Q: The target is the HTH-type transcriptional regulator YybA, from bacteria.

Target sequence: MKEILREIGMIGRCCATISDIEFKEINLAKGQYLYLVRIYENPGIIQERVAAMLKVDRSTAAKAIKKLVEGGLVERVKEEGNKKELKLYCTPKGRKIYPFLEREEEHSVRVATEGMTQKEMRLAFDLLHRIRKNIEREWEDIKKGNPRRY

Starting minibinder: SDEEEDEAEGAEFNEYLRGLSPRAITRLLEAAAERIEQGRATESDERVFLSASRRLLRRSGDPRYRRLYERAKRAVRASRAERRRRQ

Structure prediction before any mutation:
Amino acid sequence: MKEILREIGMIGRCCATISDIEFKEINLAKGQYLYLVRIYENPGIIQERVAAMLKVDRSTAAKAIKKLVEGGLVERVKEEGNKKELKLYCTPKGRKIYPFLEREEEHSVRVATEGMTQKEMRLAFDLLHRIRKNIEREWEDIKKGNPRRY
Amino acid sequence: SDEEEDEAEGAEFNEYLRGLSPRAITRLLEAAAERIEQGRATESDERVFLSASRRLLRRSGDPRYRRLYERAKRAVRASRAERRRRQ
């Protein structure tokens, strides 16, 4: 049933477009909010972990995080005892922007789930999570260079 | 000091706000106010928010900033009262 993955794709594109339009007003470049949110919620996270959470490749995450650092929203800190890994933190400026990002995300959730019961929302999450875990395994295999088995 | 650090953060944040439209500034500060009203902000964030709102009102005659400042005062007062009840 191809419609399942096509529906997910349309939802993702609609939400991304809304967020990019809304956050352009506060001078965030396209997609920057995804990284800022993860770093705010996970102080000390390393770049590799952010890329894994967002399901983007390493170079994409590096470019986005570099822009956040240049814009004064994120800082890189070298941790004593782990010289190779830079820890990521929101700056005070980045922390003050987060309430707006959170409010907009929460509003999009309310709009998207309008008319759904709590039971329906829990079921939708559980089913989407199972779909994500299944496709994630295939995605990891493809990235390793393994051929798909039809 | 905490007060000196909060004042510096407030000044830095107001510099950022100067590059934004009044609509964007209002939406940012409204989101911050909501977080304070819900009891989800730190005392430092509350002080910086109040300072930023006051500075905006002093700088601009925009009626939205007066409303934001009054909301900021109520939100911070309510948050402080709630903290005392939990002591």

A: All structures and binding outcomes here are computed predictions rather than measurements.

Q: The first trial is Phe13Glu, in the binder's helix 1, where the ring rests against target Lys96. Would this variant bind better or worse than the starting design, our baseline?

A: Far worse, as predicted, with no reliable pose for the complex. Glutamate could pair with lysine, but this spot probably needs a nonpolar surface against the lysine's hydrocarbon stem.

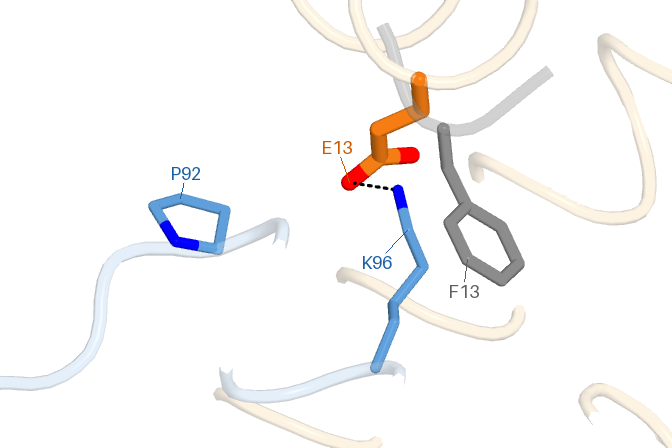
Phe13Glu beside target Pro92 and Lys96, with the old side chain gray, the new one orange and target residues blue. Only one of the repeated predictions is pictured each time, with dashes for its possible hydrogen bonds; the text follows the consensus of the predictions, so the two can differ.

Q: In Glu9Asp+Phe13Ile+Glu34Pro, Glu9 of helix 1 touches target Pro92 and pairs with Lys96, Phe13 meets that same lysine, and Glu34 of helix 2 pairs with target Arg103. Do these swaps make the binder stickier?

A: No, it is predicted to be far less sticky, and its placement is uncertain. Proline may disrupt helix 2, and the Phe13 ring is gone again, but the effects cannot be separated.

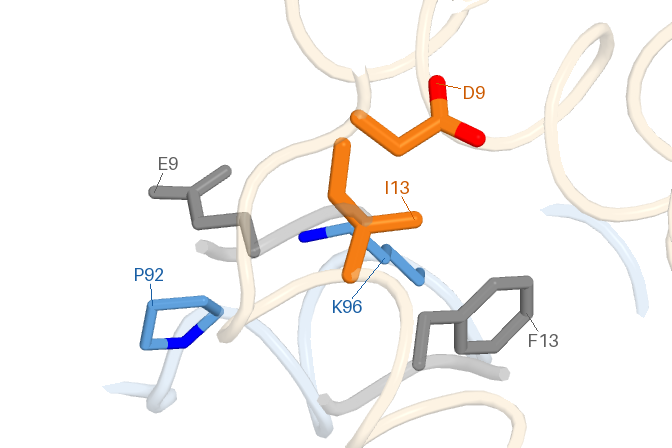
Glu9Asp and Phe13Ile laid onto the baseline's pose, with target Pro92 and Lys96.

Q: Val48 in helix 3 also leans on target Lys96. Is Val48Ala a stronger or weaker binder than the baseline?

A: Stronger, by prediction, so it becomes the baseline. Alanine only grazes Lys96. Binder Ala32 now meets target Pro99 and binder Arg40 pairs with target Glu106, although Glu9 loses its salt bridge, Glu34 loosens, and binder Arg27 nears the like-charged target Arg103. The smaller side chain may let the helices settle more favorably.

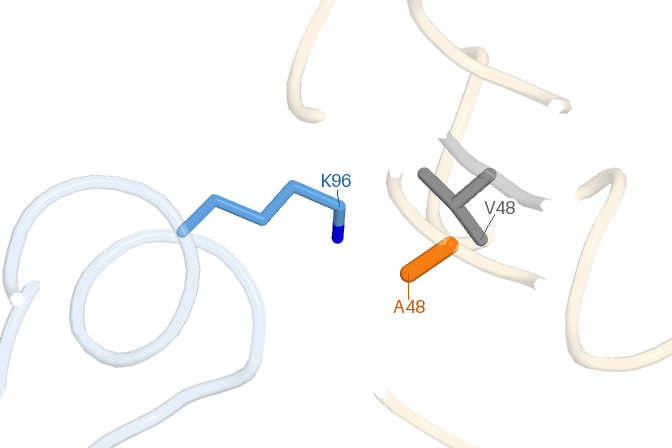
Val48Ala beside target Lys96.

Q: In helix 2, Ala24 sits against target Glu25 and Ala32 against target Pro99. Describe how Ala24Leu+Ala32Asp binds compared with the baseline.

A: It is expected to bind far more weakly, and no dependable pose emerges. Leucine may crowd a tight spot, or aspartate may bury a charge against the proline ring.

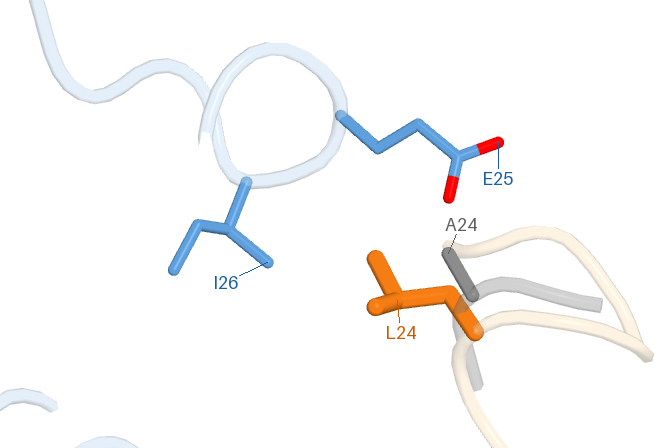
Ala24Leu with target Glu25 and Ile26.

Q: Leu28, also in helix 2, nestles against target Ile26 and Phe100. Would Leu28Trp+Ala32Phe, which also replaces the alanine at target Pro99, bind better or worse?

A: Far worse in the prediction. Trp28 hydrogen-bonds to the backbone of target Lys96, and Phe32 touches Lys96 and Pro99. However, the leucine's nonpolar contacts disappear, and binder Ala31 leaves target Phe100. The two bulky side chains probably spoil a close fit.

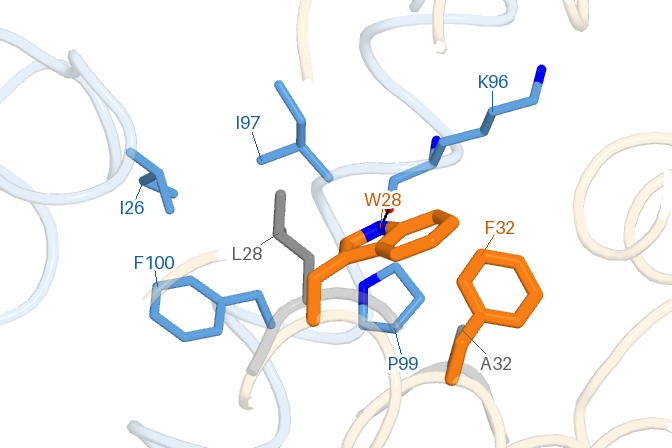
Leu28Trp and Ala32Phe with target Ile26, Lys96, Ile97, Pro99 and Phe100.

Q: Glu9 lies against target Pro92, while Glu37 in helix 2 has no lasting target contact. Does Glu9Lys+Glu37Ala make the binder stickier?

A: No, the modelled variant is less sticky. Lys9 scarcely reaches Pro92, and Ala37 stays out of contact. A positive charge may be unwelcome near target Lys96, though the second swap could contribute.

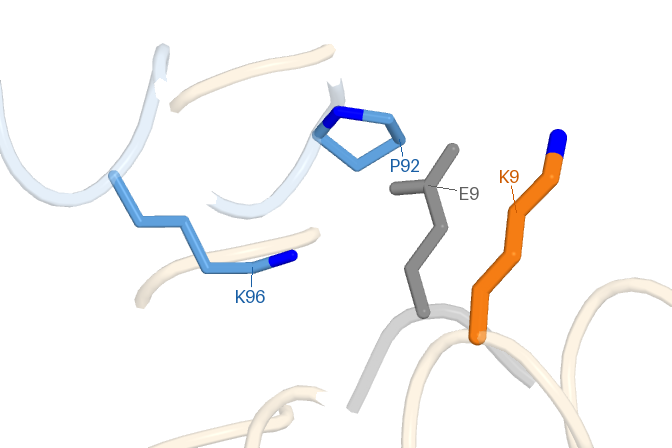
Glu9Lys with target Pro92 and Lys96.

Q: Glu9Lys+Arg40Glu changes the same neighbor of target Pro92, plus a loop arginine that forms salt bridges with target Glu102 and Glu106. Is it a stronger or weaker binder?

A: It is predicted to be far weaker. Lys9 keeps the Pro92 contact, but Glu40 loses both bridges and sits near Glu102. Repulsion there is a plausible cause, perhaps compounded by the charge reversal at position 9.

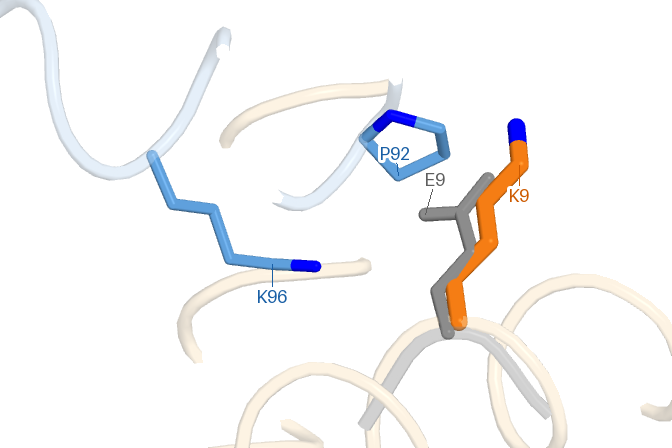
Glu9Lys in this variant, beside target Pro92 and Lys96.

Q: Arg27 in helix 2 pairs with target Glu22, Glu25 and Glu104 and rests on Phe100. Arg35, further along, pairs with target Glu102, hydrogen-bonds to Tyr40 and touches Tyr98 and Pro99. Binder Arg40 holds target Glu102 and Glu106. How does Arg27Ser+Arg35His+Arg40Gln bind compared with the baseline?

A: More weakly, according to the prediction. Ser27 still touches Phe100 and makes a backbone hydrogen bond with target Arg103. His35 keeps its neighbors, now hydrogen-bonding to Glu102, while Gln40 only brushes target Tyr40 and Glu102. All three positions lose their salt bridges, as does binder Arg23. Neutral hydrogen bonds apparently cannot replace charge pairing on this acidic surface.

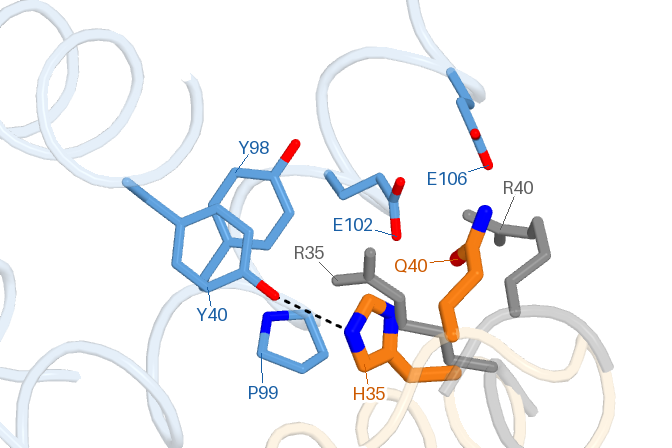
Arg35His and Arg40Gln with target Tyr40, Tyr98, Pro99, Glu102 and Glu106.

Q: Leu20, in a loop, covers target Ile26 and Asn27. In helix 2, Arg23 pairs with target Glu25 and Glu34 skims target Arg103. Would Leu20Glu+Arg23Trp+Glu34Asn bind better or worse?

A: The prediction is far worse, with no trustworthy arrangement of the chains. Putting a charge against Ile26 and removing a partner for Glu25 could both hurt, but neither is tested alone.

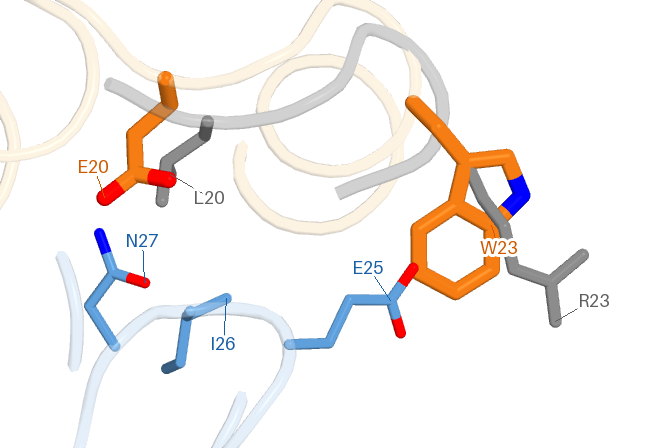
Leu20Glu and Arg23Trp laid onto the baseline's pose, with target Glu25, Ile26 and Asn27.

Q: Does Arg40Glu on its own, replacing the loop's partner for target Glu102 and Glu106, make the binder stickier?

A: No, it is computed to be less sticky. Glu40 again loses both bridges and faces Glu102, which suggests this acidic patch prefers a positive charge. The drop is smaller than with Glu9Lys included, so that swap seems to carry its own cost.

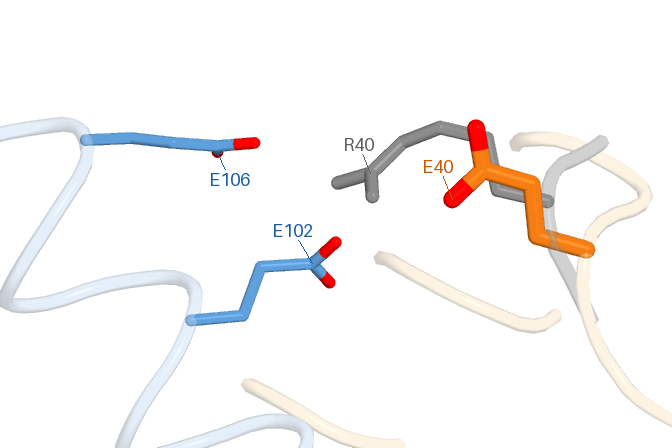
Arg40Glu with target Glu102 and Glu106.

Q: Gly10 and Glu12 in helix 1 and Glu82 in helix 4 make no consistent contact with the target. Is Gly10Asn+Glu12Asp+Glu82Ala stronger or weaker?

A: Stronger, as modelled, and all three swaps join the baseline. Asp12 forms a salt bridge with target Lys93, Asn10 grazes target Lys96, and Ala82 makes no steady contact. Binder Glu34 and Ala48 settle against target Arg103 and Lys96, while the Ala32 contact and the bridge from Arg40 to target Glu106 lapse. The new charge pair may help, but no variant isolates it.

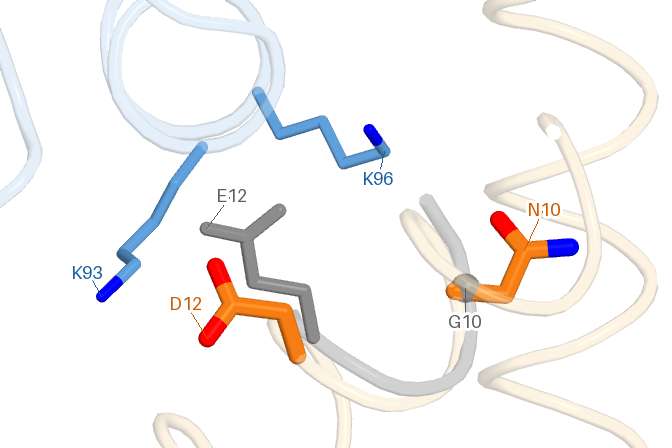
Glu12Asp and Gly10Asn with target Lys93 and Lys96.

Q: Tyr16 in helix 1 lies against target Lys93 and Ile97 and hydrogen-bonds to the backbone of Ile26. Describe how Tyr16Ser binds compared with the baseline.

A: Predicted binding is far weaker, and the binder has no well-defined position. Serine keeps a hydroxyl but probably lacks both the reach for that hydrogen bond and the surface to cover Ile97.

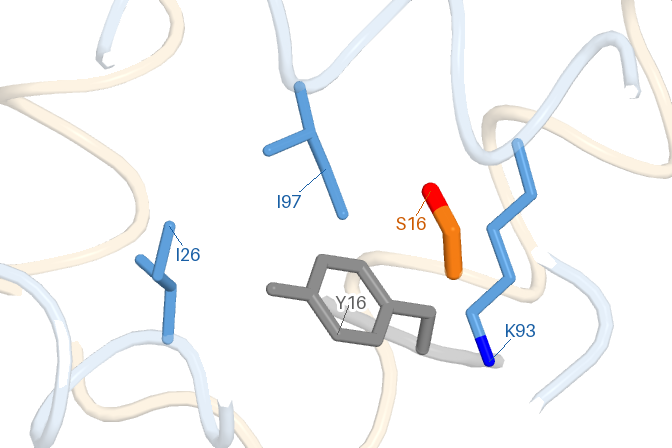
Tyr16Ser with target Ile26, Lys93 and Ile97.

Q: Tyr16Phe+Leu20His changes that same tyrosine and the loop leucine resting on target Ile26. Would it bind better or worse?

A: Far worse, the prediction says. Phe16 still meets target Lys93 and Ile97, and His20 still meets Ile26, but the backbone hydrogen bond is gone. Binder Glu9 regains its bridge to target Lys96, to no avail. The tyrosine hydroxyl may be important, although the more polar histidine could also be responsible.

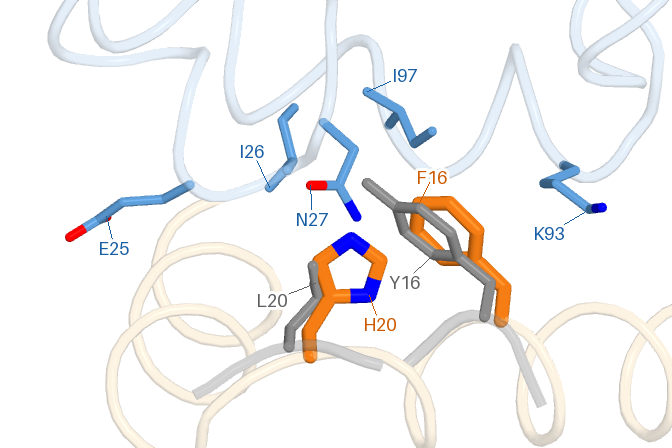
Tyr16Phe and Leu20His with target Glu25, Ile26, Asn27, Lys93 and Ile97.

Q: Does Phe13Met, replacing the ring against target Lys96, make the binder stickier?

A: No, it is expected to be far less sticky. Methionine touches both target Lys93 and Lys96, so the contacts alone do not explain this. Since every replacement at position 13 fares poorly, the flat, rigid ring may matter beyond simply being nonpolar.

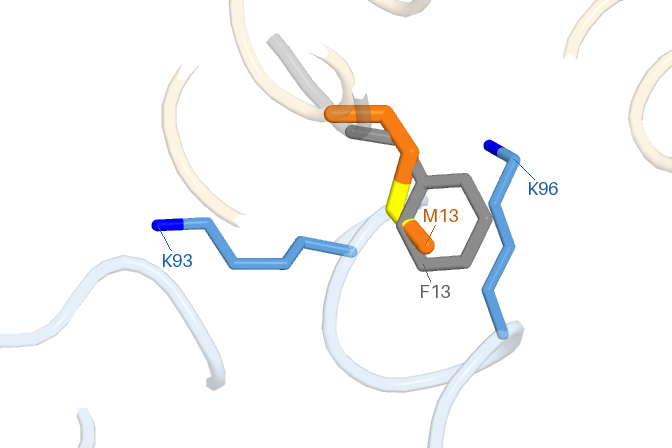
Phe13Met with target Lys93 and Lys96.

Q: Leu20 and Leu28 both touch target Ile26, and Ala48 now rests on target Lys96. Is Leu20Met+Leu28Phe+Ala48Val a stronger or weaker binder?

A: Far weaker by prediction, with no convincing pose. All three remain nonpolar, so shape is the likely problem. The variant puts a ring at position 28 and undoes a favorable swap at 48, but the blame cannot be divided.

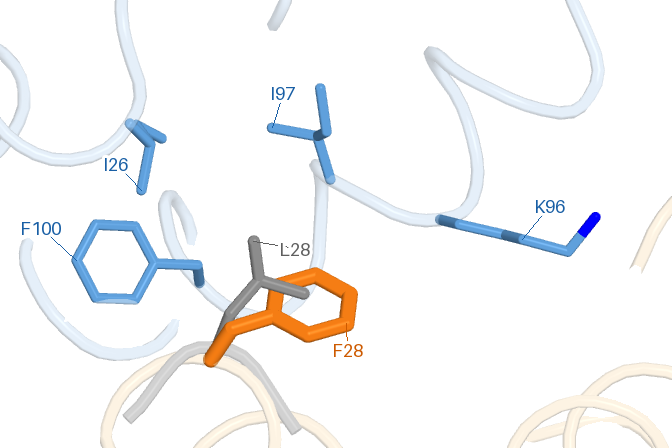
Leu28Phe with target Ile26, Lys96, Ile97 and Phe100.

Q: Neither Asp6 in helix 1 nor Ser21 in the following loop keeps contact with the target. How does Asp6Glu+Ser21Thr bind compared with the baseline?

A: It is predicted to bind more tightly and becomes the baseline. Neither new residue holds a target contact, and binder Glu34 packs less closely against target Arg103, so the interface offers no explanation. Glutamate favors helices more than aspartate does, which might steady helix 1.

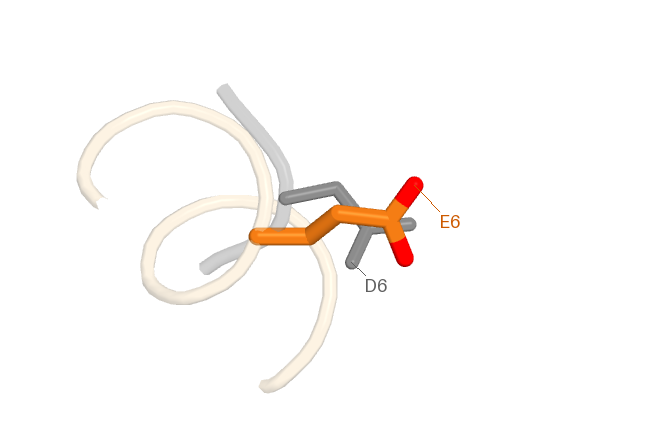
Asp6Glu, with no target residue close enough to be drawn.

Q: Which design is best overall?

A: The one carrying Asp6Glu+Gly10Asn+Glu12Asp+Ser21Thr+Val48Ala+Glu82Ala. It is predicted to bind far better than the starting design, with a confidently modelled interface.

Final sequence: SDEEEEEAENADFNEYLRGLTPRAITRLLEAAAERIEQGRATESDERAFLSASRRLLRRSGDPRYRRLYERAKRAVRASRAARRRRQ

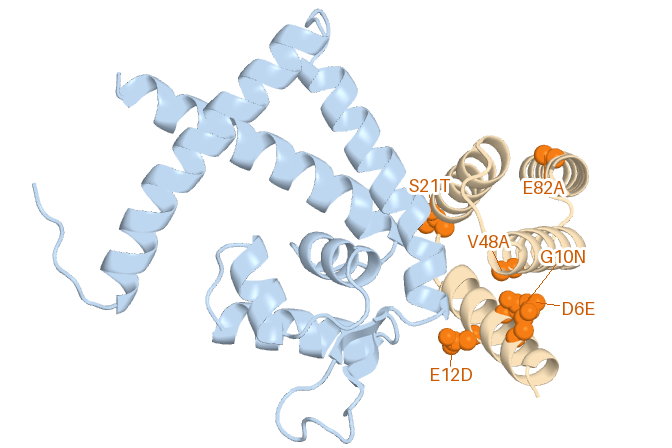
The final complex, with the target pale blue, the binder pale orange and side chains that differ from the start as orange spheres.

Q: What does this target want from a binder?

A: The predictions favor a closely fitted nonpolar center with matching charges around it. The clearest needs are binder Phe13 against target Lys96, and binder Tyr16, which covers target Lys93 and Ile97 while hydrogen-bonding to the Ile26 backbone. Leucines at binder positions 20 and 28 suit target Ile26, and alanines at 24 and 32 appear to suit the close approach of helix 2, though those four are only changed in combinations. Alanine is preferred to valine at 48.

Around that center, the predictions favor binder arginines at 23, 27, 35 and 40, facing target Glu22, Glu25, Glu102 and Glu104, with the most direct evidence at 40. Acidic residues fit at binder positions 9 and 12, near target Lys96 and Lys93, and at 34, opposite target Arg103.

They argue against replacing either aromatic anchor, adding bulk to the contact face of helix 2, putting proline within that helix, or reversing the charges at 9 and 40. Even a swap that keeps or adds contacts can weaken predicted binding.